A phenylalanine on a helix, with an aspartate and a leucine close by, marks the site studied here on a polymerase beta nucleotidyltransferase domain-containing protein from the PVC group of bacteria. The binder is a nanobody. Every structure and binding outcome below is a computed prediction, and none comes from an assay.

Target sequence: MKDIIEKIKTAICDLEKTNGNILVFALFLREGLFDKWDIIVAASWLDSKKMDDYKIISSEIQKVLNDSEFLQFSRIVILDQDDPVVSFLQNLKTIKNGSYQEFSGEVLSNQFGFTIKRAYLLRSQKIDKTSSN

Starting nanobody: EVQLVESGGGLVQAGGSLRLSCVASGIISDIYTMAWYRQPPGNERDWVATILVDVTLYADSVKGRFTVSRDNAKNTLYLQMNSLEPEDTATYYCWDGFYGIWGQGTLVTVSS

This is the structural model for those sequences.
């Protein structure tokens, strides 16, 4: 998993260079998913209702992973930036650089309607809204 | 309760084709992984093909012969199997990444 996390950090950086800041990026291992991870992502430039936005994420992940690594993922979840889960994760830990934080499932399971066994938080930041010119 | 039901297996001559179907009782979507696995007689379950969003992946042994696709309007995952070989003989299983569940399997037998 550590090697996969380093590769995903590269994808996160590339996504941010191309599209803008990512508010949350996490990997969740749910109970009943044998070694399969959910990708959890939120950004102002992502819309949970637009399939093309999921293709942006899947394409960048595919670029950094080999086939056996890609098979470890069960879904992509785009959270809209006003989703309560986004602010919850932002308040757990701020992660803006190449670091990450592992959490036990106990911390997270109470916020989601299912049991989470393990999670990695790879990006977590609040972005001040500024006027666009 | 979501269930997966595979169908389309059977006996086929080497070089032939089959199309497997996996019908989900719940809504399926491009945003979660679905996959095909197979279990040859007396062996462990092996990965065959995966689809997530627009990404499709195949085991080396089936590349160029098998195609995975899905039709979300019909809640169905497909596996098109061409140029079948006796080594493709197995029970084929559908897997769903949203609930982490398996279908019951459909038997494919490839004869010479």
């Amino acid at each position: 998993m550590k090697d996969i996390i380093e590769k995903i950090k590269t994808a996160i950086c590339d996504l941010e260079k191309t599209n803008g800041n990512i508010l949350v990026f996490a990997l969740f291992l749910r109970e009943g998913l044998f070694d399969k991870w959910d990708i959890i992502v939120a950004a102002s430039w992502l819309d949970s209702k637009k399939m093309d936005d999921y293709k942006i994420i899947s394409s960048e992940i595919q670029k950094v992973l080999n086939d056996s690594e890609f098979l470890q993922f069960s879904r992509i979840v785009i959270l809209d930036q006003d989703d309560p889960v986004v602010s919850f994760l932002q308040n757990l830990k701020t992660i803006k650089n190449g670091s990450y934080q592992e959490f036990s499932g106990e911390v997270l399971s109470n916020q989601f309607g299912f049991t989470i066994k393990r999670a990695y938080l790879l990006r977590s930041q609040k972005i001040d809204k500024t006027s666009s010119n | 309760e979501v269930q997966l039901v595979e169908s389309g297996g059977g006996l086929v001559q080497a070089g032939g084709s089959l199309r497997l179907s996996c019908v989900a009782s719940g809504i399926i979507s491009d945003i979660y992984t679905m996959a095909w696995y197979r279990q040859p007689p007396g062996n462990e379950r092996d990965w065959v093909a995966t689809i997530l969003v627009d990404v499709t992946l195949y085991a080396d042994s089936v590349k160029g012969r098998f195609t995975v696709s899905r039709d979300n309007a019909k809640n169905t995952l497909y596996l098109q199997m061409n140029s079948l070989e006796p080594e493709d003989t197995a029970t084929y299983y559908c897997w769903d990444g949203f609930y982490g569940i398996w279908g019951q399997g459909t038997l494919v037998t490839v004869s010479s």

Residues are numbered sequentially along each chain, not by an antibody scheme. All substitutions are in the nanobody, and each mutant is made from, and compared with, the best design so far.

## Mutant 1

Problem: What happens when Thr33 in CDR1 is changed to His?

Solution: Predicted binding is essentially unchanged, so Thr33 stays. Threonine hydrogen-bonds to the backbone of target Phe73 and Ser74. Histidine keeps the Phe73 bond and the main-chain pairing with Ser74, and its larger ring reaches target Leu71. The side-chain bond to Ser74 goes, as does binder Ile31's contact with target Met51, so gains and losses may cancel.

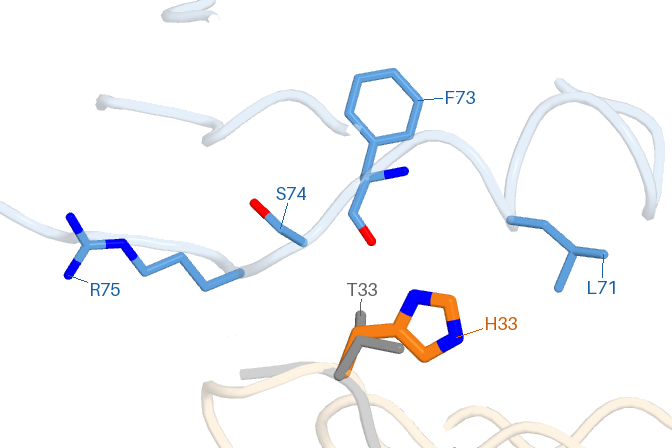
Thr33 to His near target Leu71, Phe73 and Ser74, with the old side chain gray, the new one orange and target residues blue. Throughout, dashed lines are the polar contacts of just the one model drawn; some don't hold up in repeat predictions, and the text doesn't count them.

## Mutant 2

Problem: How does Trp95 to Tyr, in CDR3, fare?

Solution: It improves predicted binding and is carried forward. Tryptophan lies against target Lys36, whereas tyrosine meets target Phe34. The smaller ring may fit better beside this aromatic neighbor, enough to outweigh the loss of binder Thr33's side-chain hydrogen bonds and of Ile31's contact with target Met51.

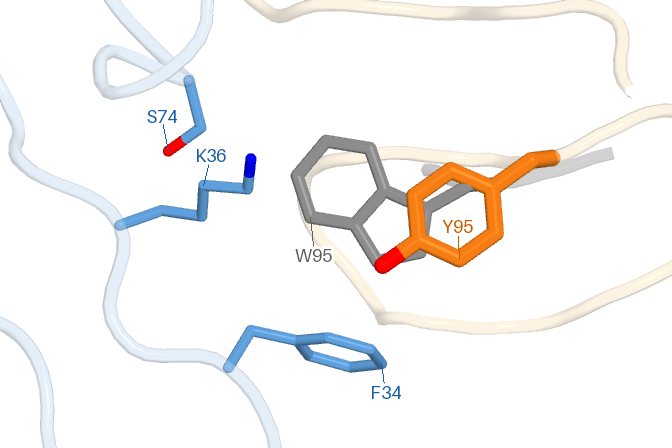
Trp95 to Tyr, with target Phe34, Lys36 and Ser74.

## Mutant 3

Problem: What is the effect of Leu57 to Arg in CDR2?

Solution: Predicted binding is greatly reduced, and Leu57 remains. Leucine rests on target Asp67, Phe70 and Leu71. Arginine gives up Leu71, but forms a salt bridge with Asp67 and hydrogen bonds to Gln62 and the Leu65 backbone. Binder Thr33 also recovers its bonds. These contacts look favorable and do not explain the drop, though in this setting they may not repay the cost of stripping water from a charged group.

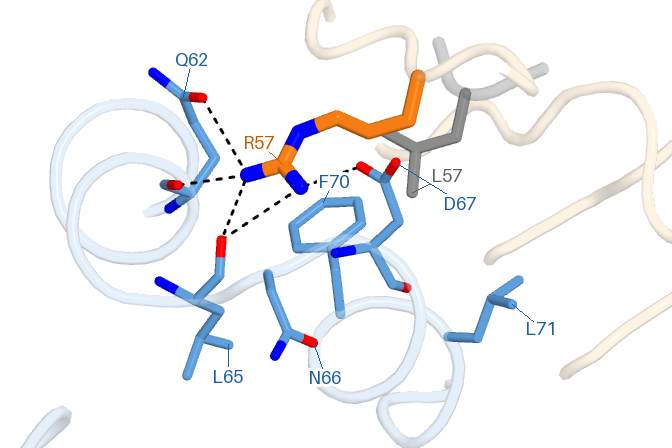
Leu57 to Arg, with target Gln62, Leu65, Asp67, Phe70 and Leu71.

## Mutant 4

Problem: What follows from Tyr95 to Phe in CDR3?

Solution: The result is a large reduction in predicted binding, so tyrosine is retained. Both rings touch target Phe34, and they differ only by a hydroxyl. That group evidently matters to the prediction, but it has no identified hydrogen-bond partner on the target, leaving the reason open.

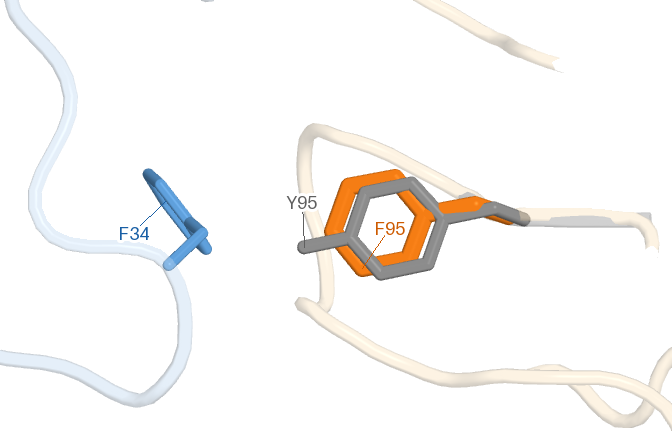
Tyr95 to Phe beside target Phe34.

## Mutant 5

Problem: How does the design respond to Leu52 to Ile in CDR2?

Solution: Predicted binding is sharply reduced, and the substitution is dropped. Leucine sits against target Phe70 and Ile76, a hydrophobic patch joining a helix and a strand. With isoleucine, the complex cannot be modelled reliably. Isoleucine is the same size but branches nearer the backbone, which suggests that this patch is sensitive to shape.

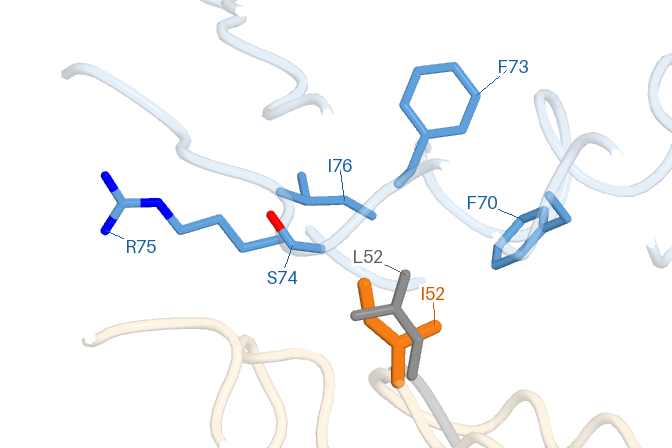
Leu52 to Ile, with target Phe70, Phe73 and Ile76.

## Mutant 6

Problem: What does Ile31 to Thr do in CDR1?

Solution: Predicted binding is improved, making this the best design so far. Isoleucine touches target Tyr54 and Arg75 while its main chain hydrogen-bonds to that of Ile76. Threonine keeps Tyr54 and the main-chain bond, and lets go of Arg75. A smaller, more polar side chain may suit a spot beside a charged residue, although no new contact accounts for the gain.

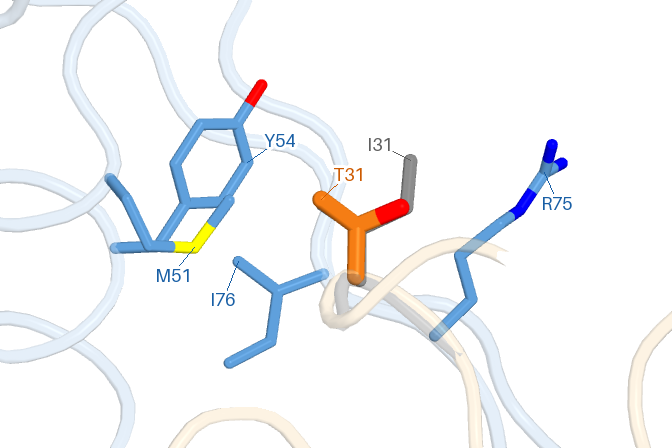
Ile31 to Thr, with target Tyr54, Arg75 and Ile76.

## Mutant 7

Problem: What comes of combining Tyr32 to Gly in CDR1 with Thr50 to Val and Leu57 to Phe in CDR2?

Solution: Together they reduce predicted binding steeply, and none is kept. Val50 still meets target Leu71, and Phe57 covers the same residues as leucine. The clearest loss is Tyr32's ring against target Arg75, since glycine only grazes that area. New hydrogen bonds from binder Thr33 and Gly97 do not compensate. The missing ring is a plausible cause, but it is not tested alone.

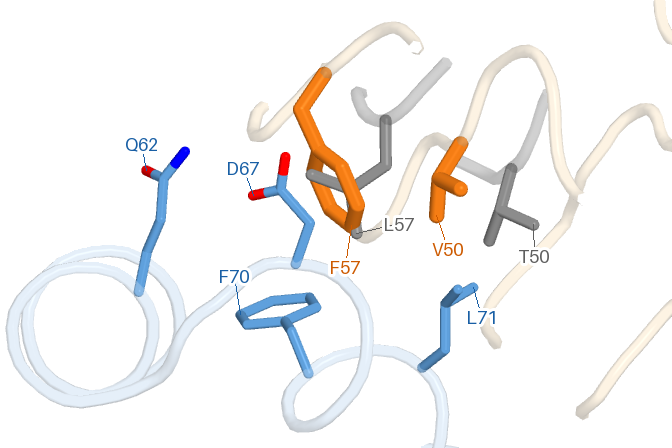
Leu57 to Phe and Thr50 to Val, with target Asp67, Phe70 and Leu71.

## Mutant 8

Problem: What is the outcome of Thr31 to Val in CDR1, Leu52 to Met in CDR2 and Gly97 to Tyr in CDR3?

Solution: Predicted binding is much reduced, and the set is discarded. No dependable arrangement of the complex emerges, so the new contacts are unknown. Valine removes a hydroxyl near target Tyr54, methionine reshapes the side chain facing Phe70 and Ile76, and tyrosine adds bulk where glycine skims Arg30 and Ser74. Any of these could be responsible.

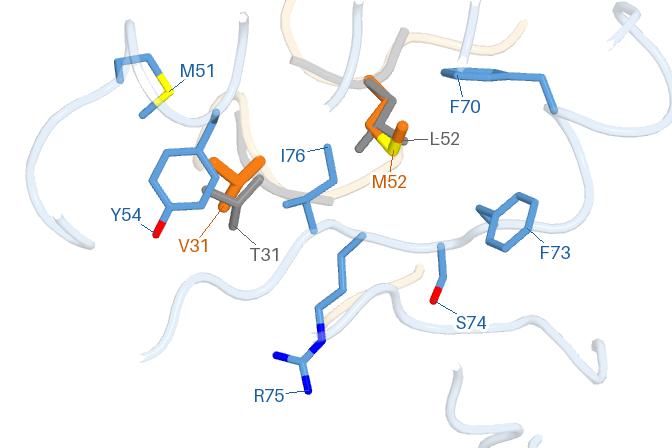
Leu52 to Met and Thr31 to Val, with target Tyr54, Phe70 and Ile76.

## Mutant 9

Problem: How do Val53 to Asn and Leu57 to Ala in CDR2 fare alongside Gly100 to Leu in CDR3?

Solution: This mutant has greatly reduced predicted binding and is set aside. Its placement on the target is uncertain. Val53 normally lies along the helix at target Tyr54, Lys55 and Ser58, and Leu57 covers Phe70 and Leu71, so both substitutions may sacrifice hydrophobic packing. Leu100 adds bulk where glycine just brushes target Leu33. Their effects cannot be separated.

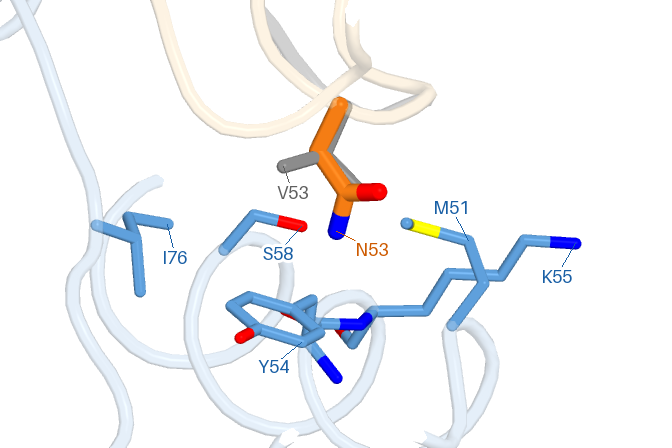
Val53 to Asn, laid onto the earlier design's pose, with target Tyr54, Lys55 and Ser58.

## Mutant 10

Problem: What does Leu57 to Arg do now that CDR1 carries Thr31?

Solution: Predicted binding is reduced, though less severely than in mutant 3, and leucine stays. Arginine again trades contact with target Leu71 for a salt bridge to Asp67 and bonds to the Gln62 and Leu65 backbone. Meanwhile, binder Lys63 loses its own salt bridge to Asp67, so arginine may be replacing a charge pair more than adding one.

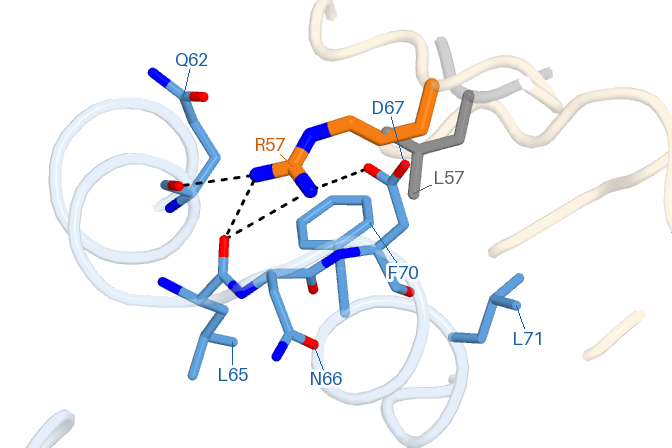
Leu57 to Arg, with target Gln62, Leu65, Asp67 and Phe70.

## Mutant 11

Problem: What is the effect of Tyr99 to Arg in CDR3?

Solution: It leaves predicted binding about unchanged and is not adopted. Neither side chain makes a lasting contact with the target, which probably explains why such different chemistry matters so little.

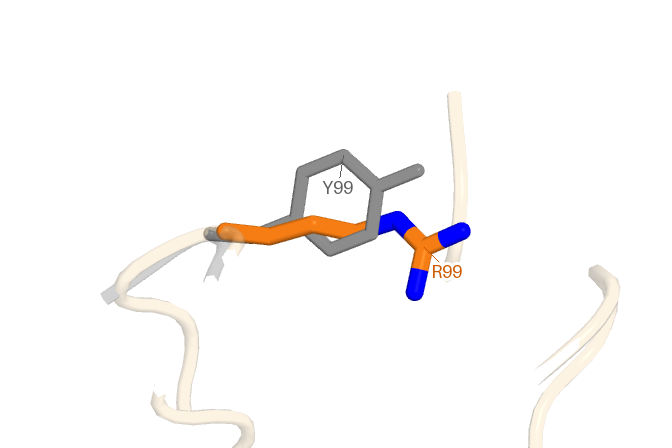
Tyr99 to Arg, with no target residue near enough to be drawn.

## Mutant 12

Problem: What happens when Thr33 to Gln in CDR1 accompanies Leu57 to Arg in CDR2 and Tyr99 to Arg in CDR3?

Solution: Predicted binding is improved, and all three are carried forward. Thr33 touches only target Ser74 at this stage. The longer glutamine preserves that main-chain pairing, hydrogen-bonds to the backbone of Phe70 and Phe73, and lies against Phe70 and Leu71. Arg57 pairs with Asp67, again at the expense of binder Lys63, and its bonds now extend across Gln62, Leu65 and Asn66. Arg99 merely grazes target Leu33, while binder Tyr95 reaches Lys36.

Alone, Arg57 reduces predicted binding and Arg99 is neutral. Gln33 may therefore supply the gain, or may make arginine worthwhile by covering the Leu71 surface that Leu57 leaves. Without a Gln33-only mutant, the credit belongs to the combination.

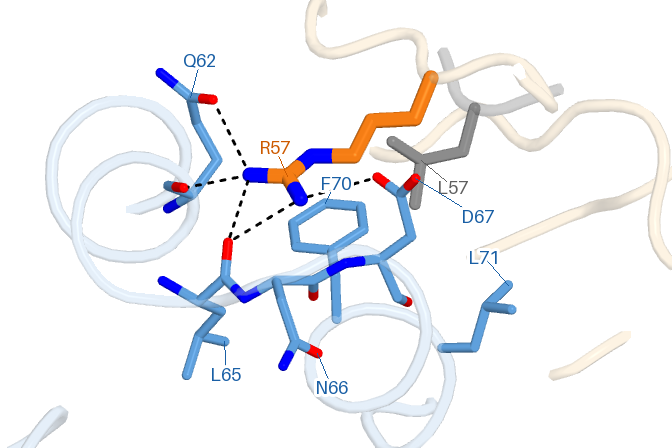
Leu57 to Arg, with target Gln62, Leu65, Asn66 and Asp67.

## Mutant 13

Problem: How does Phe98 to Gln, in CDR3, affect the design?

Solution: A reduction in predicted binding follows, so Phe98 is retained. Its ring lies against target Arg30 and Arg75. Glutamine keeps the main-chain bond to Arg30 and adds a hydrogen bond to Arg75, but no longer packs against Arg30. Binder Gln33 and Thr50 also lose touch with target Phe70, and binder Asp60 comes near the like-charged target Asp67. An aromatic face seems to suit these arginines better than an amide does.

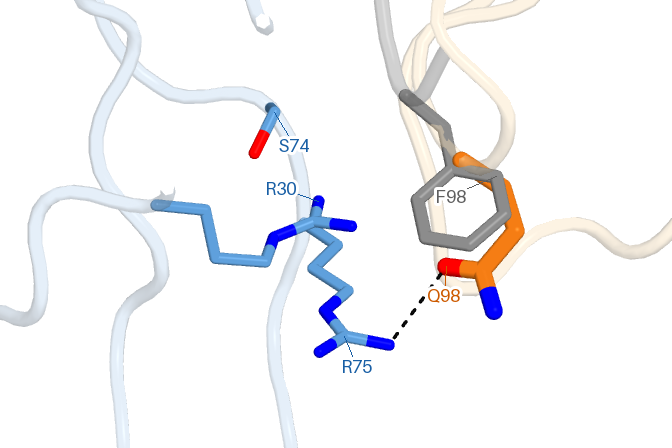
Phe98 to Gln, with target Arg30, Ser74 and Arg75.

## Mutant 14

Problem: What results from Asp30 to Phe in CDR1, Leu52 to Ala in CDR2 and Gly97 to Tyr in CDR3?

Solution: Predicted binding is reduced by a wide margin, and none is adopted. Phe30 adds target Tyr54 to the existing Met51 contact, but Ala52 loses Ile76 and scarcely reaches Phe70. Tyr97 meets target Lys36 in place of glycine's main-chain bond to Ser74. The nanobody shifts, binder Tyr95 leaves Lys36, and Arg57 loses some of its hydrogen bonds. A gap at position 52 and crowding at 97 may both contribute.

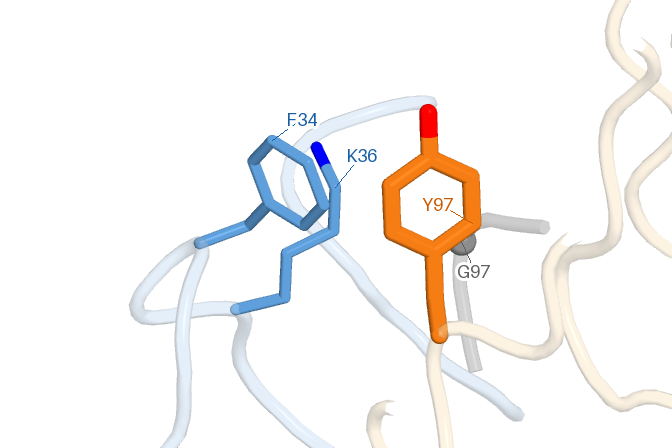
Gly97 to Tyr, with target Phe34 and Lys36.

## Mutant 15

Problem: How does a mutant with Thr31 to Met in CDR1, Thr50 to Trp in CDR2 and Gly97 to Trp in CDR3 perform?

Solution: Its predicted binding is heavily reduced, and it is not kept. The modelling finds no convincing way to seat it. Each substitution enlarges a small residue close to the target: Thr31 by Tyr54, Thr50 by Phe70 and Leu71, and Gly97 by Ser74. Crowding is a reasonable inference, though its source is unresolved.

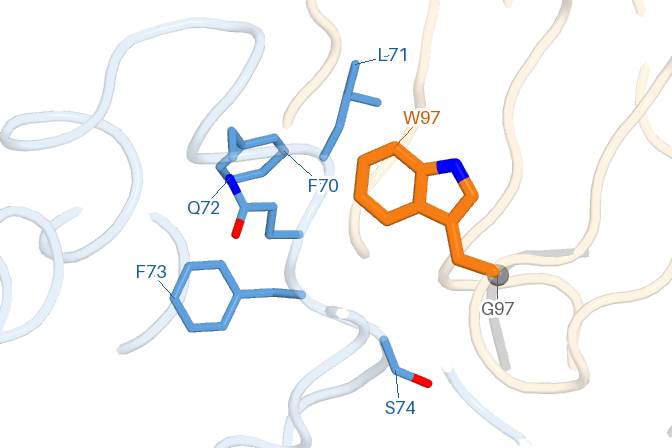
Gly97 to Trp, laid onto the earlier design's pose, with target Leu71, Gln72, Phe73 and Ser74.

## Mutant 16

Problem: What do Asp30 to Met and Gln33 to Tyr in CDR1 do together with Thr50 to Leu in CDR2?

Solution: They greatly reduce predicted binding and are discarded. No trustworthy model of the complex results. Met30 removes a charge near target Met51, Tyr33 replaces the amide that bonds to the Phe70 and Phe73 backbone, and Leu50 adds bulk beside Phe70 and Leu71. Larger residues at 33 and 50 may compete for the same space, but neither is isolated.

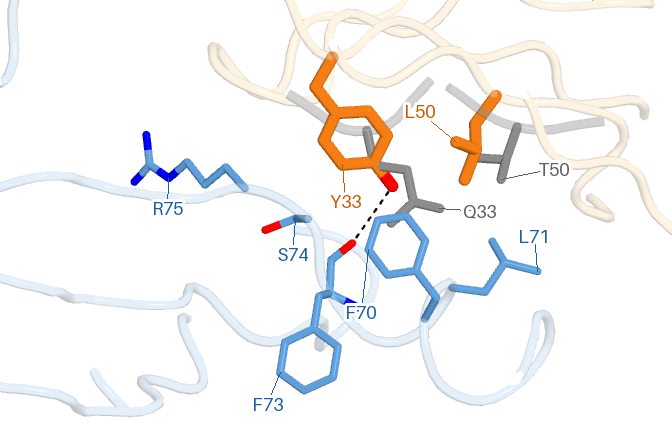
Gln33 to Tyr and Thr50 to Leu, with target Phe70, Leu71 and Phe73.

## The resulting design

Mutant 12 is the best overall. It differs from the start by Ile31 to Thr, Thr33 to Gln, Leu57 to Arg, Trp95 to Tyr and Tyr99 to Arg. Its predicted binding is greatly improved over the start, and its interface is modelled with confidence.

Final nanobody: EVQLVESGGGLVQAGGSLRLSCVASGIISDTYQMAWYRQPPGNERDWVATILVDVTRYADSVKGRFTVSRDNAKNTLYLQMNSLEPEDTATYYCYDGFRGIWGQGTLVTVSS

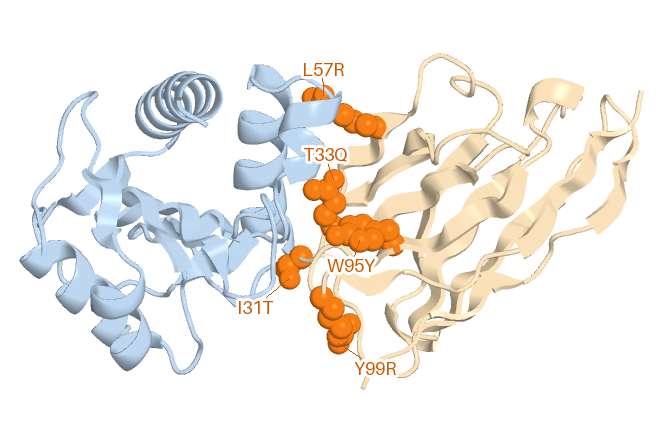
The whole final complex, with the target pale blue, the binder pale orange and side chains that differ from the start as orange spheres.

## What the target wants

The predictions favor a close hydrophobic fit around target Phe70, Leu71 and Ile76, with leucine at binder position 52 and a compact threonine at 50. Binder Val53, Asp54 and Val55 line the neighboring helix in the best design. Along target Ser74 to Ile76, main-chain hydrogen bonds come from binder positions 31, 33 and 97, and threonine is preferred to isoleucine at 31.

Aromatic rings are favored near target Arg30 and Arg75, supplied by binder Phe98 and, on weaker evidence, Tyr32. Position 95 prefers tyrosine to either tryptophan or phenylalanine. Arginine at 57, facing target Asp67, is favored only in the combination that includes Gln33, while position 99 appears tolerant.

The predictions argue against reshaping Leu52, removing the Tyr95 hydroxyl or introducing Arg57 alone. Bulky residues at 50 and 97 also look unfavorable, although they appear only alongside other substitutions.